# Designing a minibinder against Protofrankia profilin

The target is profilin from Protofrankia: MGGIQAGRRLTPHPIGHNGGTWAASAGFPLREGEGLRIVRLFNDPSGVFTSSVTVDGTTYAGIKGDSQSIYGKKGSSGVILAKTAQTVLVGVYDEGQQPGTAALVVENLAECLREQAY

The starting design is a 65-residue minibinder: RRFVFKASSAENFEEVKRIVLEFLKEEEEESSSDEKPSLYLFLFMPVNIGKKEVFLFLSFPIQSR

The two are predicted to dock like this:
Amino acid sequence: MGGIQAGRRLTPHPIGHNGGTWAASAGFPLREGEGLRIVRLFNDPSGVFTSSVTVDGTTYAGIKGDSQSIYGKKGSSGVILAKTAQTVLVGVYDEGQQPGTAALVVENLAECLREQAY
Amino acid sequence: RRFVFKASSAENFEEVKRIVLEFLKEEEEESSSDEKPSLYLFLFMPVNIGKKEVFLFLSFPIQSR
Repeated sequence: MGGIQAGRRLTPHPIGHNGGTWAASAGFPLREGEGLRIVRLFNDPSGVFTSSVTVDGTTYAGIKGDSQSIYGKKGSSGVILAKTAQTVLVGVYDEGQQPGTAALVVENLAECLREQAY
Repeated sequence: RRFVFKASSAENFEEVKRIVLEFLKEEEEESSSDEKPSLYLFLFMPVNIGKKEVFLFLSFPIQSR
């Protein structure tokens, strides 16, 4: 009982085979269209400077990005997106976390996965 | 031009889960502060299960100690 970590869970979420839309169910952190927009930003990272990143309905101003990492900020809150060969990582932080520390967690995990070919 | 997520297997997802859990164990040992969760990390991975492509995800609130 005391050893269970509440935030670690597997939630299957079916996606349509016709477009890669990341439709949301209860507990899924992305709303309709947000996943596709994220994919488009990774395919053309220059768009981060002229558009925004939206995660679970919250819009972050794009501050930098390339084909593997995208950063957005809204006041003291922010988001770090990292793409690997088989995954997308999304880190969301608020004022209780230093942005550099949050970025290191996300980027280090992404690199860990890449080293294993994920 | 499209970002191509080649869907993987359930076995690969279990290995990704193992890697993430081990990483999080090390991250907890490196924490220098005892704070409430202020970083939420989500991982998304497309996986084939039978004929369906599903988008599996994990969520990791970083816990205060």

All structures and binding outcomes here come from computation, not from measurement.

## The first strand and the helix

The first variant is R1E+L21E+L43F+P46N. In the binder's first strand, L43 rests against target T87 and L89, and P46 grazes target Q86. Loop residue R1 brushes target N43, while L21 in the helix has no lasting contact. Predicted binding is essentially unchanged, so the starting sequence remains the working design. The binder shifts, F43 keeps only target L89, and the other new residues make no stable contact.

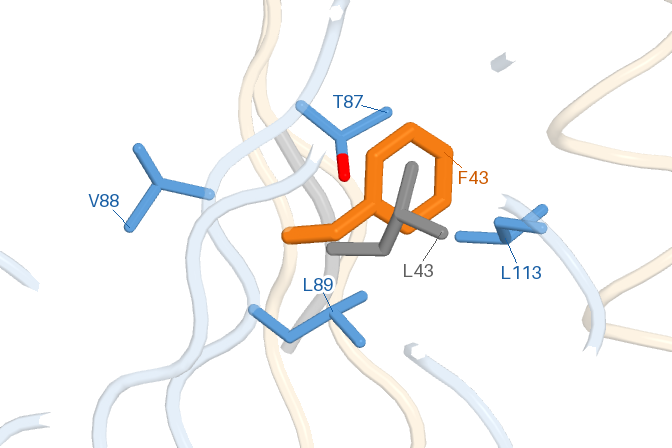
L43F beside target T87, V88, L89 and L113, with the old side chain in gray, the new one in orange and the target in blue. Throughout, dashed lines are the polar contacts of just the one model drawn; the text goes by what most predictions agree on, which may be fewer bonds.

Next along the strand comes F44I. The phenylalanine contacts target W22, L30, V88 and V90, and its backbone hydrogen-bonds to V88. Predicted binding stays about the same, and the mutation is set aside. I44 keeps the backbone bond and leans on target I38 instead, suggesting that a smaller hydrophobic residue is enough here.

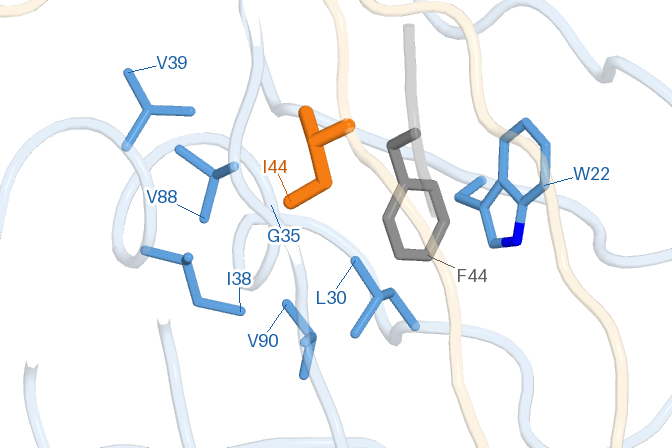
F44I among target W22, L30, G35, I38, V39, V88 and V90.

E15R reverses the charge of a helix residue lying against target Y118. It makes little difference to predicted binding and is not kept. Arginine lies against the same tyrosine, so the contact probably depends on the side chain's carbon stem more than its charge.

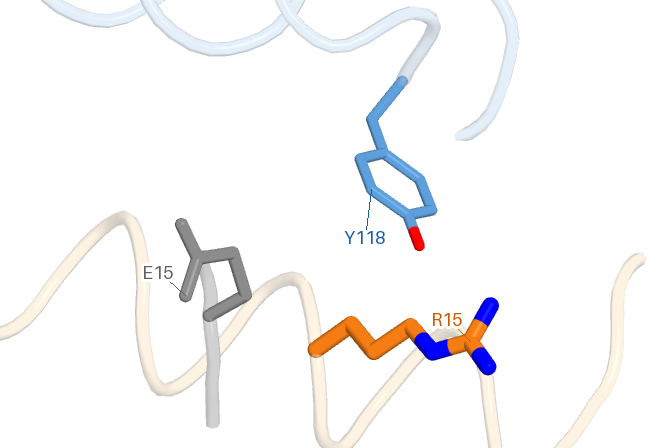
E15R next to target Y118.

## The N-terminal loop and the paired strands

F5Y adds a hydroxyl to a loop residue that touches target V88. This variant is expected to be a weaker binder and is dropped. It adopts a different pose, with no stable contact for Y5. The hydroxyl may be awkward to accommodate in the original position.

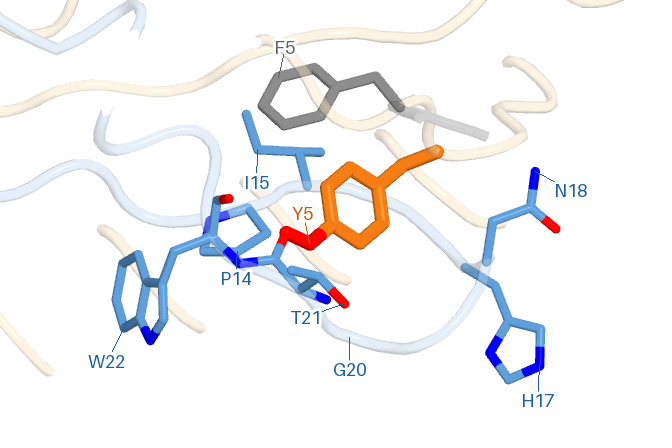
F5Y, with the old binder overlaid on the new pose, near target P14, I15, H17, N18, G20, T21 and W22.

Y40R changes a first-strand residue whose backbone hydrogen-bonds to target V92. Predicted binding holds level, and the working design stays as it is. R40 preserves that bond and adds a salt bridge to target D56. Exposed charge pairs often gain little over contact with water, which may apply here.

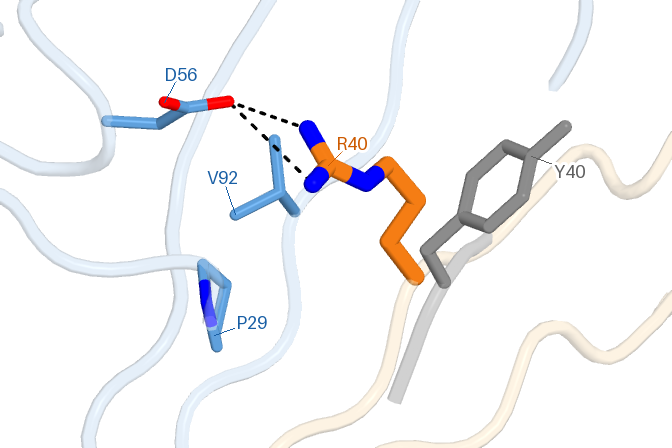
Y40R with target P29, D56 and V92.

N12K+F44I+F57I+S64I spans much of the binder. N12 in the helix touches target Y118, F44 sits in its hydrophobic patch around target V88, and F57 in the second strand meets target F28 and P29. S64, in the tail, has no regular partner. Predicted binding is improved, and this becomes the working design.

In the shifted pose, I57 adds contacts with target W22 and A24, plus backbone bonds to target A23 and S25. Binder F55 also pairs its backbone with target T21 and A23. I64 reaches target Q97, T101 and V105, while K12 stays on Y118 and I44 keeps W22 and the V88 bond. Strand pairing and an anchored tail could both help, but no single mutation can be credited.

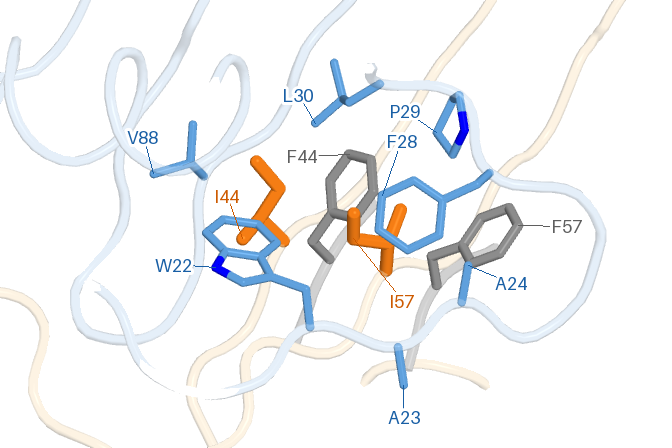
F44I and F57I with target W22, A23, A24, F28, P29, L30 and V88.

F3L+S38Q+L39Y+L41V alters the N-terminal loop and the first strand. F3 now contacts target F42, N43, P45, S67 and K83. S38 hydrogen-bonds to target Q97, L39 sits on target G91 and V105, and L41 lightly touches the area around target V90. Predicted binding barely moves, and none of these is kept. As the pose shifts, L3 disengages and binder F5 loses contacts. Y39 reaches target Y93, Q97, T101 and A102 and hydrogen-bonds to the Q98 backbone, perhaps compensating. Q38 still bonds to target Q97, and V41 stays marginal.

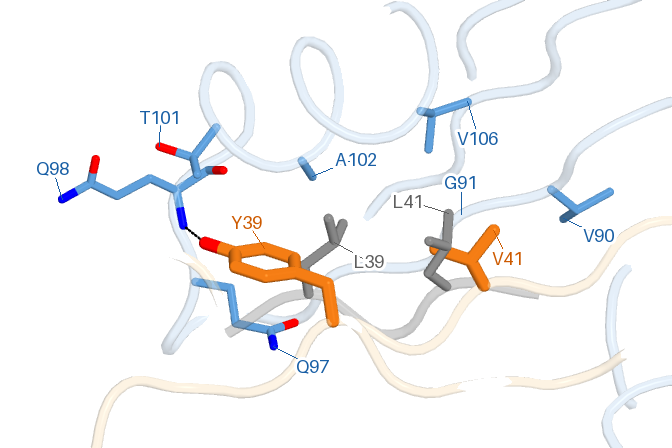
L39Y and L41V with target V90, G91, Q97, Q98, T101, A102 and V106.

In F3Q+K12Y+R65Q, that same F3 is replaced along with K12, which touches target Y118, and the terminal R65, which skims target Q97 and T101. Predicted binding is reduced, so the variant is discarded. Y12 gains a hydrogen bond to the target Q86 backbone, but Q3 only grazes target A117 and Q65 remains peripheral. Binder F5 also leaves target V39, K83 and V88. The displaced loop may contribute, although similar losses were tolerated in the previous variant.

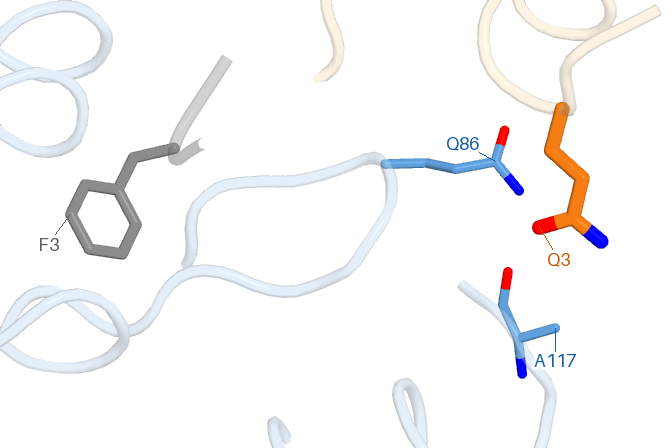
F3Q, with the old binder overlaid on the new pose, near target Q86 and A117.

## The helix and the sheet together

F23L+Y40L+L56Y+L58Y changes the helix and both strands. F23 lies on target N108 and L109, Y40 pairs with target V92, and L56 and L58 brush target A23 and S25. The result is expected to be a much weaker binder and is not carried forward. The pose moves, leaving L23, L40 and Y56 without stable contacts, while Y58 meets target T11. Losing a helix contact and a backbone bond together is a plausible cause.

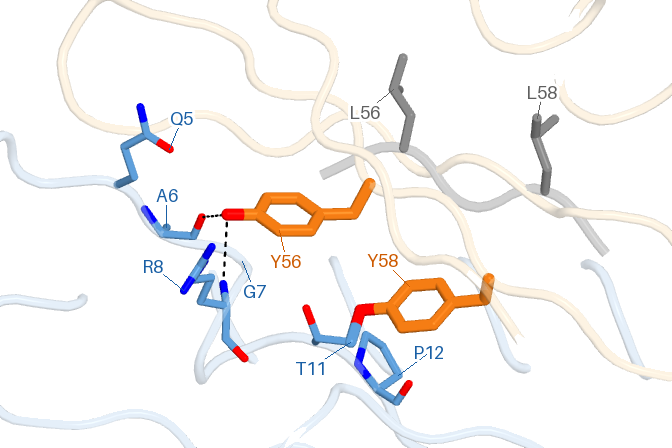
L58Y and L56Y, with the old binder overlaid on the new pose, near target Q5, A6, G7, R8, T11 and P12.

Next is K12M+E15D+L39Y+L43M. K12 and E15 both touch target Y118, with E15 also hydrogen-bonding to it. L39 contacts target G91 and V105, and L43 contacts target T87 and L89. Predicted binding is sharply reduced, and the working design stands. M12, D15 and M43 retain their partners, Y39 moves to target V92, Y93 and Q97, and binder F5 again loses contacts. These changes do not clearly explain so large a drop, since L39Y was tolerated in another combination.

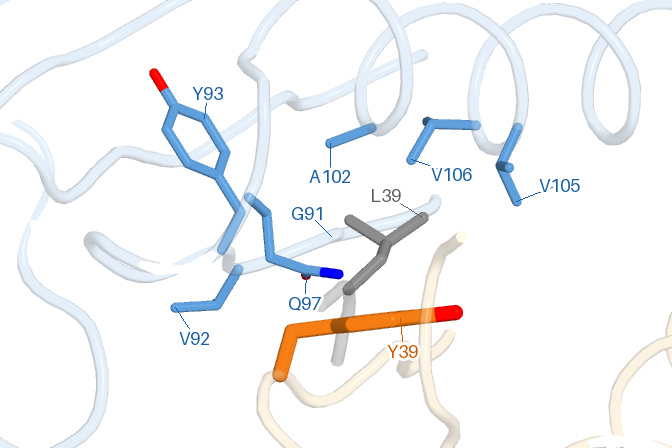
L39Y with target G91, V92, Y93, Q97, A102, V105 and V106.

## The middle of the first strand

Binder F42 contacts target P29, V55 and V90, and its backbone bonds to V90. With F42I, predicted binding is about the same, so phenylalanine stays. Isoleucine keeps the bond and trades target V55 for L30, suggesting that this hydrophobic patch does not require a ring.

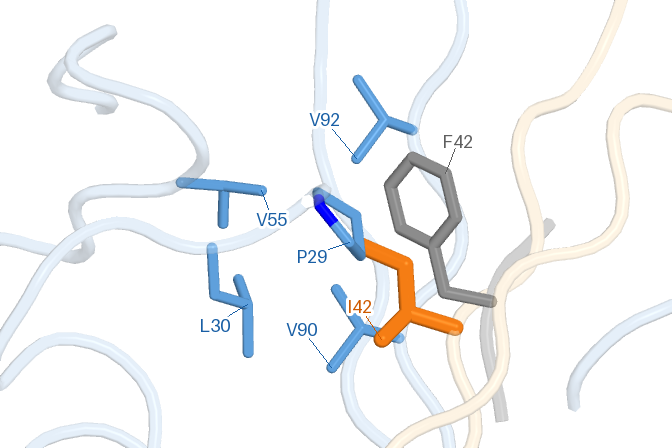
F42I with target P29, L30, V55, V90 and V92.

F42M puts a flexible side chain in place of the same ring. This variant is expected to be a stronger binder and becomes the working design. M42 touches target P29, L30 and V90 and keeps the backbone bond. Methionine may fit the patch more comfortably, but isoleucine had the same partners, so the contacts alone do not explain the gain.

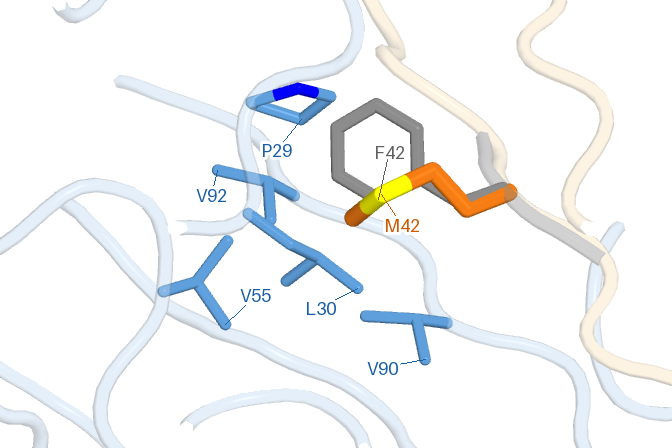
F42M with target P29, L30, V55, V90 and V92.

## The second strand and its surroundings

V4E+L39A+E53D+F55I includes F55, which pairs its backbone with target T21 and A23 and touches target W22 and V39. L39 sits on target G91 and V105, V4 skims target N43 and K83, and E53 skims target T21. Predicted binding falls steeply, and the variant is dropped. In the shifted pose, I55 touches target L36 without the backbone bonds, A39 touches target Y93, D53 disengages and E4 stays marginal. Binder I64 also leaves target V105, so thinner coverage of that valine may be part of the cost.

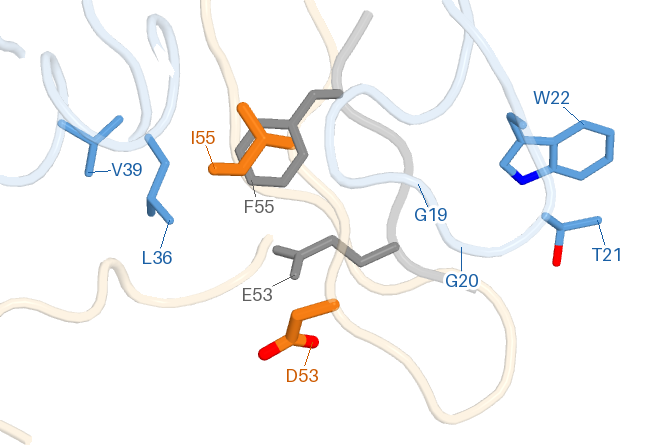
F55I and E53D with target G19, G20, T21, W22, L36 and V39.

E27V+Y40R+F55L replaces F55 again, along with Y40, paired with target V92, and the helix residue E27, which grazes target V105. Predicted binding is improved, and all three mutations enter the working design.

As the pose adjusts, L55 settles against target G35, L36 and V39. It too gives up the backbone bonds, so those appear dispensable. R40 forms its salt bridge to target D56, and V27 still only grazes target V105. Binder F23 and L41 gain contacts with target V105 and L109, respectively. Better hydrophobic packing may be responsible, though the mutations' shares cannot be separated.

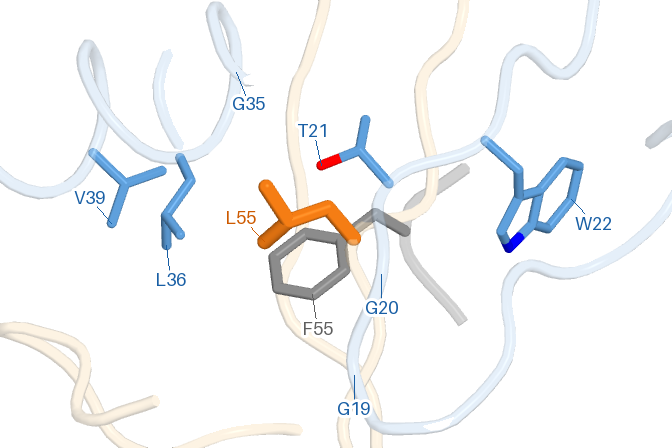
F55L with target G19, G20, T21, W22, G35, L36 and V39.

## The helix and loops

V16I enlarges a helix residue that touches target Y118. Predicted binding shows no real change, and valine stays. I16 also reaches target T87, but the pose shifts and binder V4 loses target F42, N43 and K83, possibly cancelling the gain.

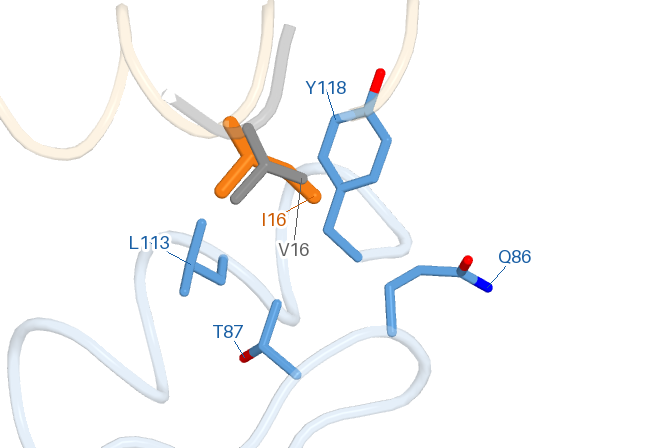
V16I with target Q86, T87, L113 and Y118.

F5E+E15R+V16I combines the two helix mutations facing target Y118 with a change at F5, which now contacts target V39, K83, A85, Q86, T87 and V88. Predicted binding is roughly unchanged, and the set is not adopted. R15 and I16 stay on the tyrosine, while E5 makes no stable contact in the shifted pose. Despite its broad footprint, F5 seems dispensable in this setting.

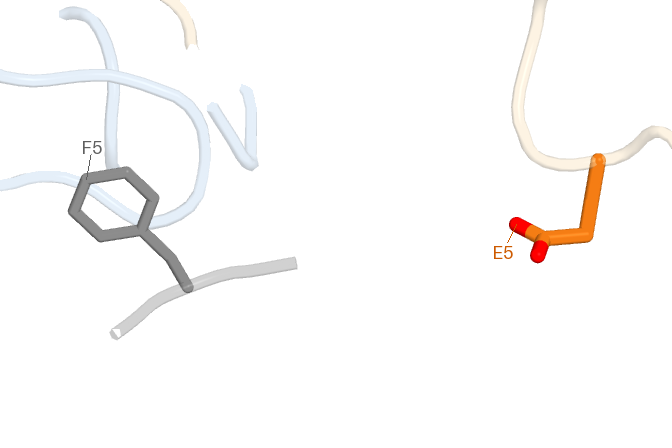
F5E, with the old binder overlaid on the new pose and no target residue close enough to draw.

## Position 42 and nearby parts of the binder

M42I revisits the binder residue that now covers target P29, L30, V55 and V90. The two versions come out about level in predicted binding, and methionine is retained. I42 loses target V55 but keeps the rest, including the backbone bond, so any advantage of methionine seems to depend on context.

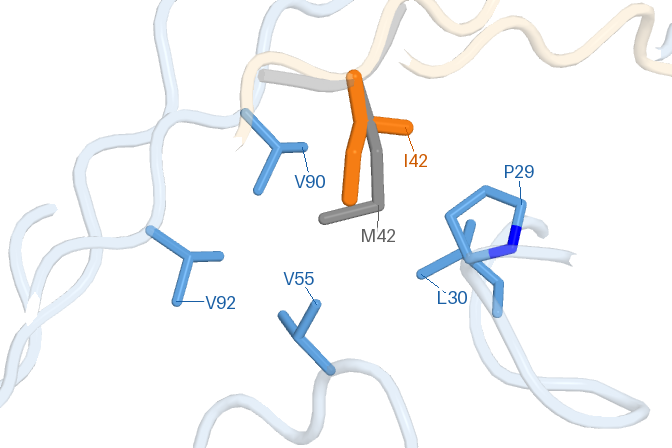
M42I with target P29, L30, V55, V90 and V92.

S32A changes a binder loop residue with no lasting target contact. Predicted binding is effectively unchanged, and serine stays. Alanine finds no partner either, as suits a position outside the interface.

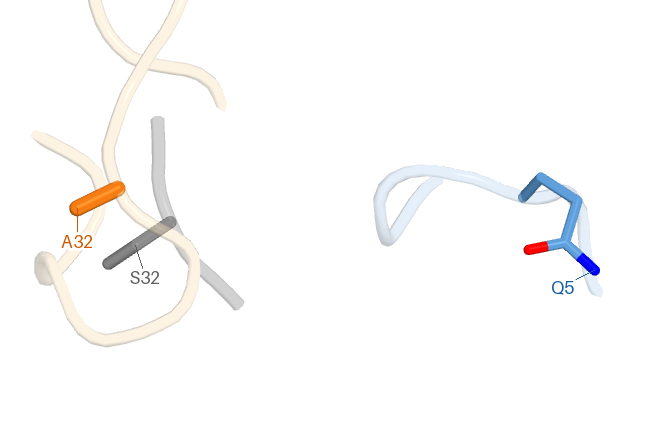
S32A near target Q5.

R40I+M42E+M45I+E53T alters both strands. R40 holds the salt bridge to target D56, M42 covers its hydrophobic patch, M45 touches target Q86 and T87, and E53 has no regular partner. The variant is expected to be a weaker binder and is left behind. The pose shifts, I40 exchanges the salt bridge for contact with target F28, I45 barely reaches its partners and T53 stays unengaged. E42 keeps its backbone bond but loses the side-chain contacts. A charge facing this nonpolar patch is a likely liability, though it is not tested alone.

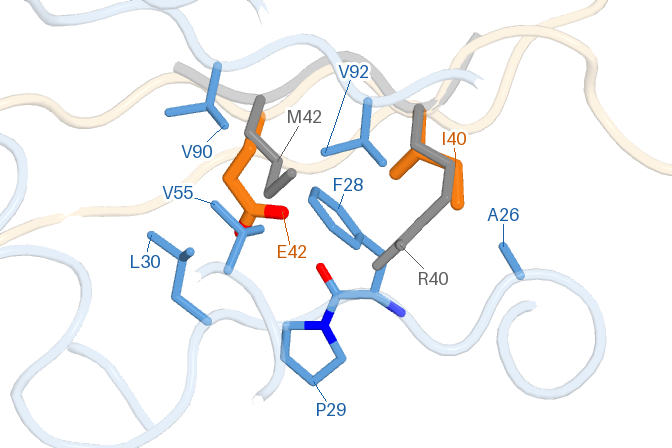
M42E and R40I with target A26, F28, P29, L30, V55, V90 and V92.

## What this profilin wants from a binder

The best design overall carries N12K+E27V+Y40R+F42M+F44I+F55L+F57I+S64I and is expected to be a much stronger binder than the starting design.

Its sequence is: RRFVFKASSAEKFEEVKRIVLEFLKEVEEESSSDEKPSLRLMLIMPVNIGKKEVLLILSFPIQIR

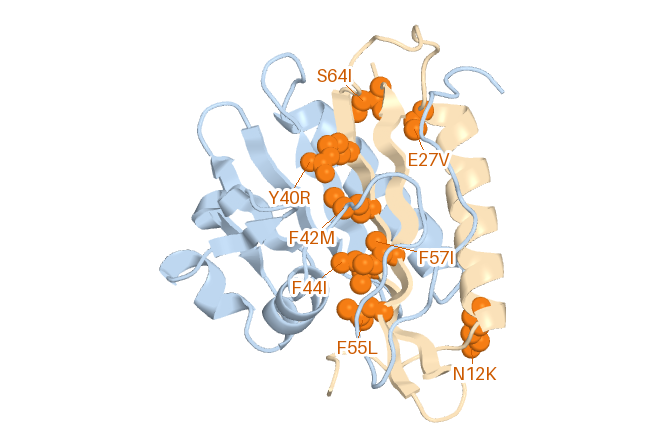
The final complex, with the target in pale blue, the binder in pale orange and the side chains that differ from the start as orange spheres.

The predictions favor a binder strand that pairs with the target's sheet, with backbone bonds from positions 40, 42 and 44 to target V92, V90 and V88. Position 42 suits a hydrophobic side chain against target P29, L30 and V90, with methionine preferred over phenylalanine and isoleucine comparable to methionine in the final design. Position 44 accepts isoleucine or phenylalanine. Arginine at 40 can pair with target D56, though alone it brings no predicted gain.

Around that strand, the favored design is largely hydrophobic. Binder L55 covers target L36 and V39, and I57 sits by target L30 while pairing with the A24 backbone. Binder F23, L39 and I64 gather around target V105, and I19 and V20 meet target L113 and L109. The helix positions facing target Y118 are more forgiving, with either charge accepted at 15.

The predictions argue against tyrosine at position 5, at least in the starting design. More tentatively, because these changes came in groups, they disfavor a charge at 42, a polar residue at 3 and smaller side chains at 23 and 39.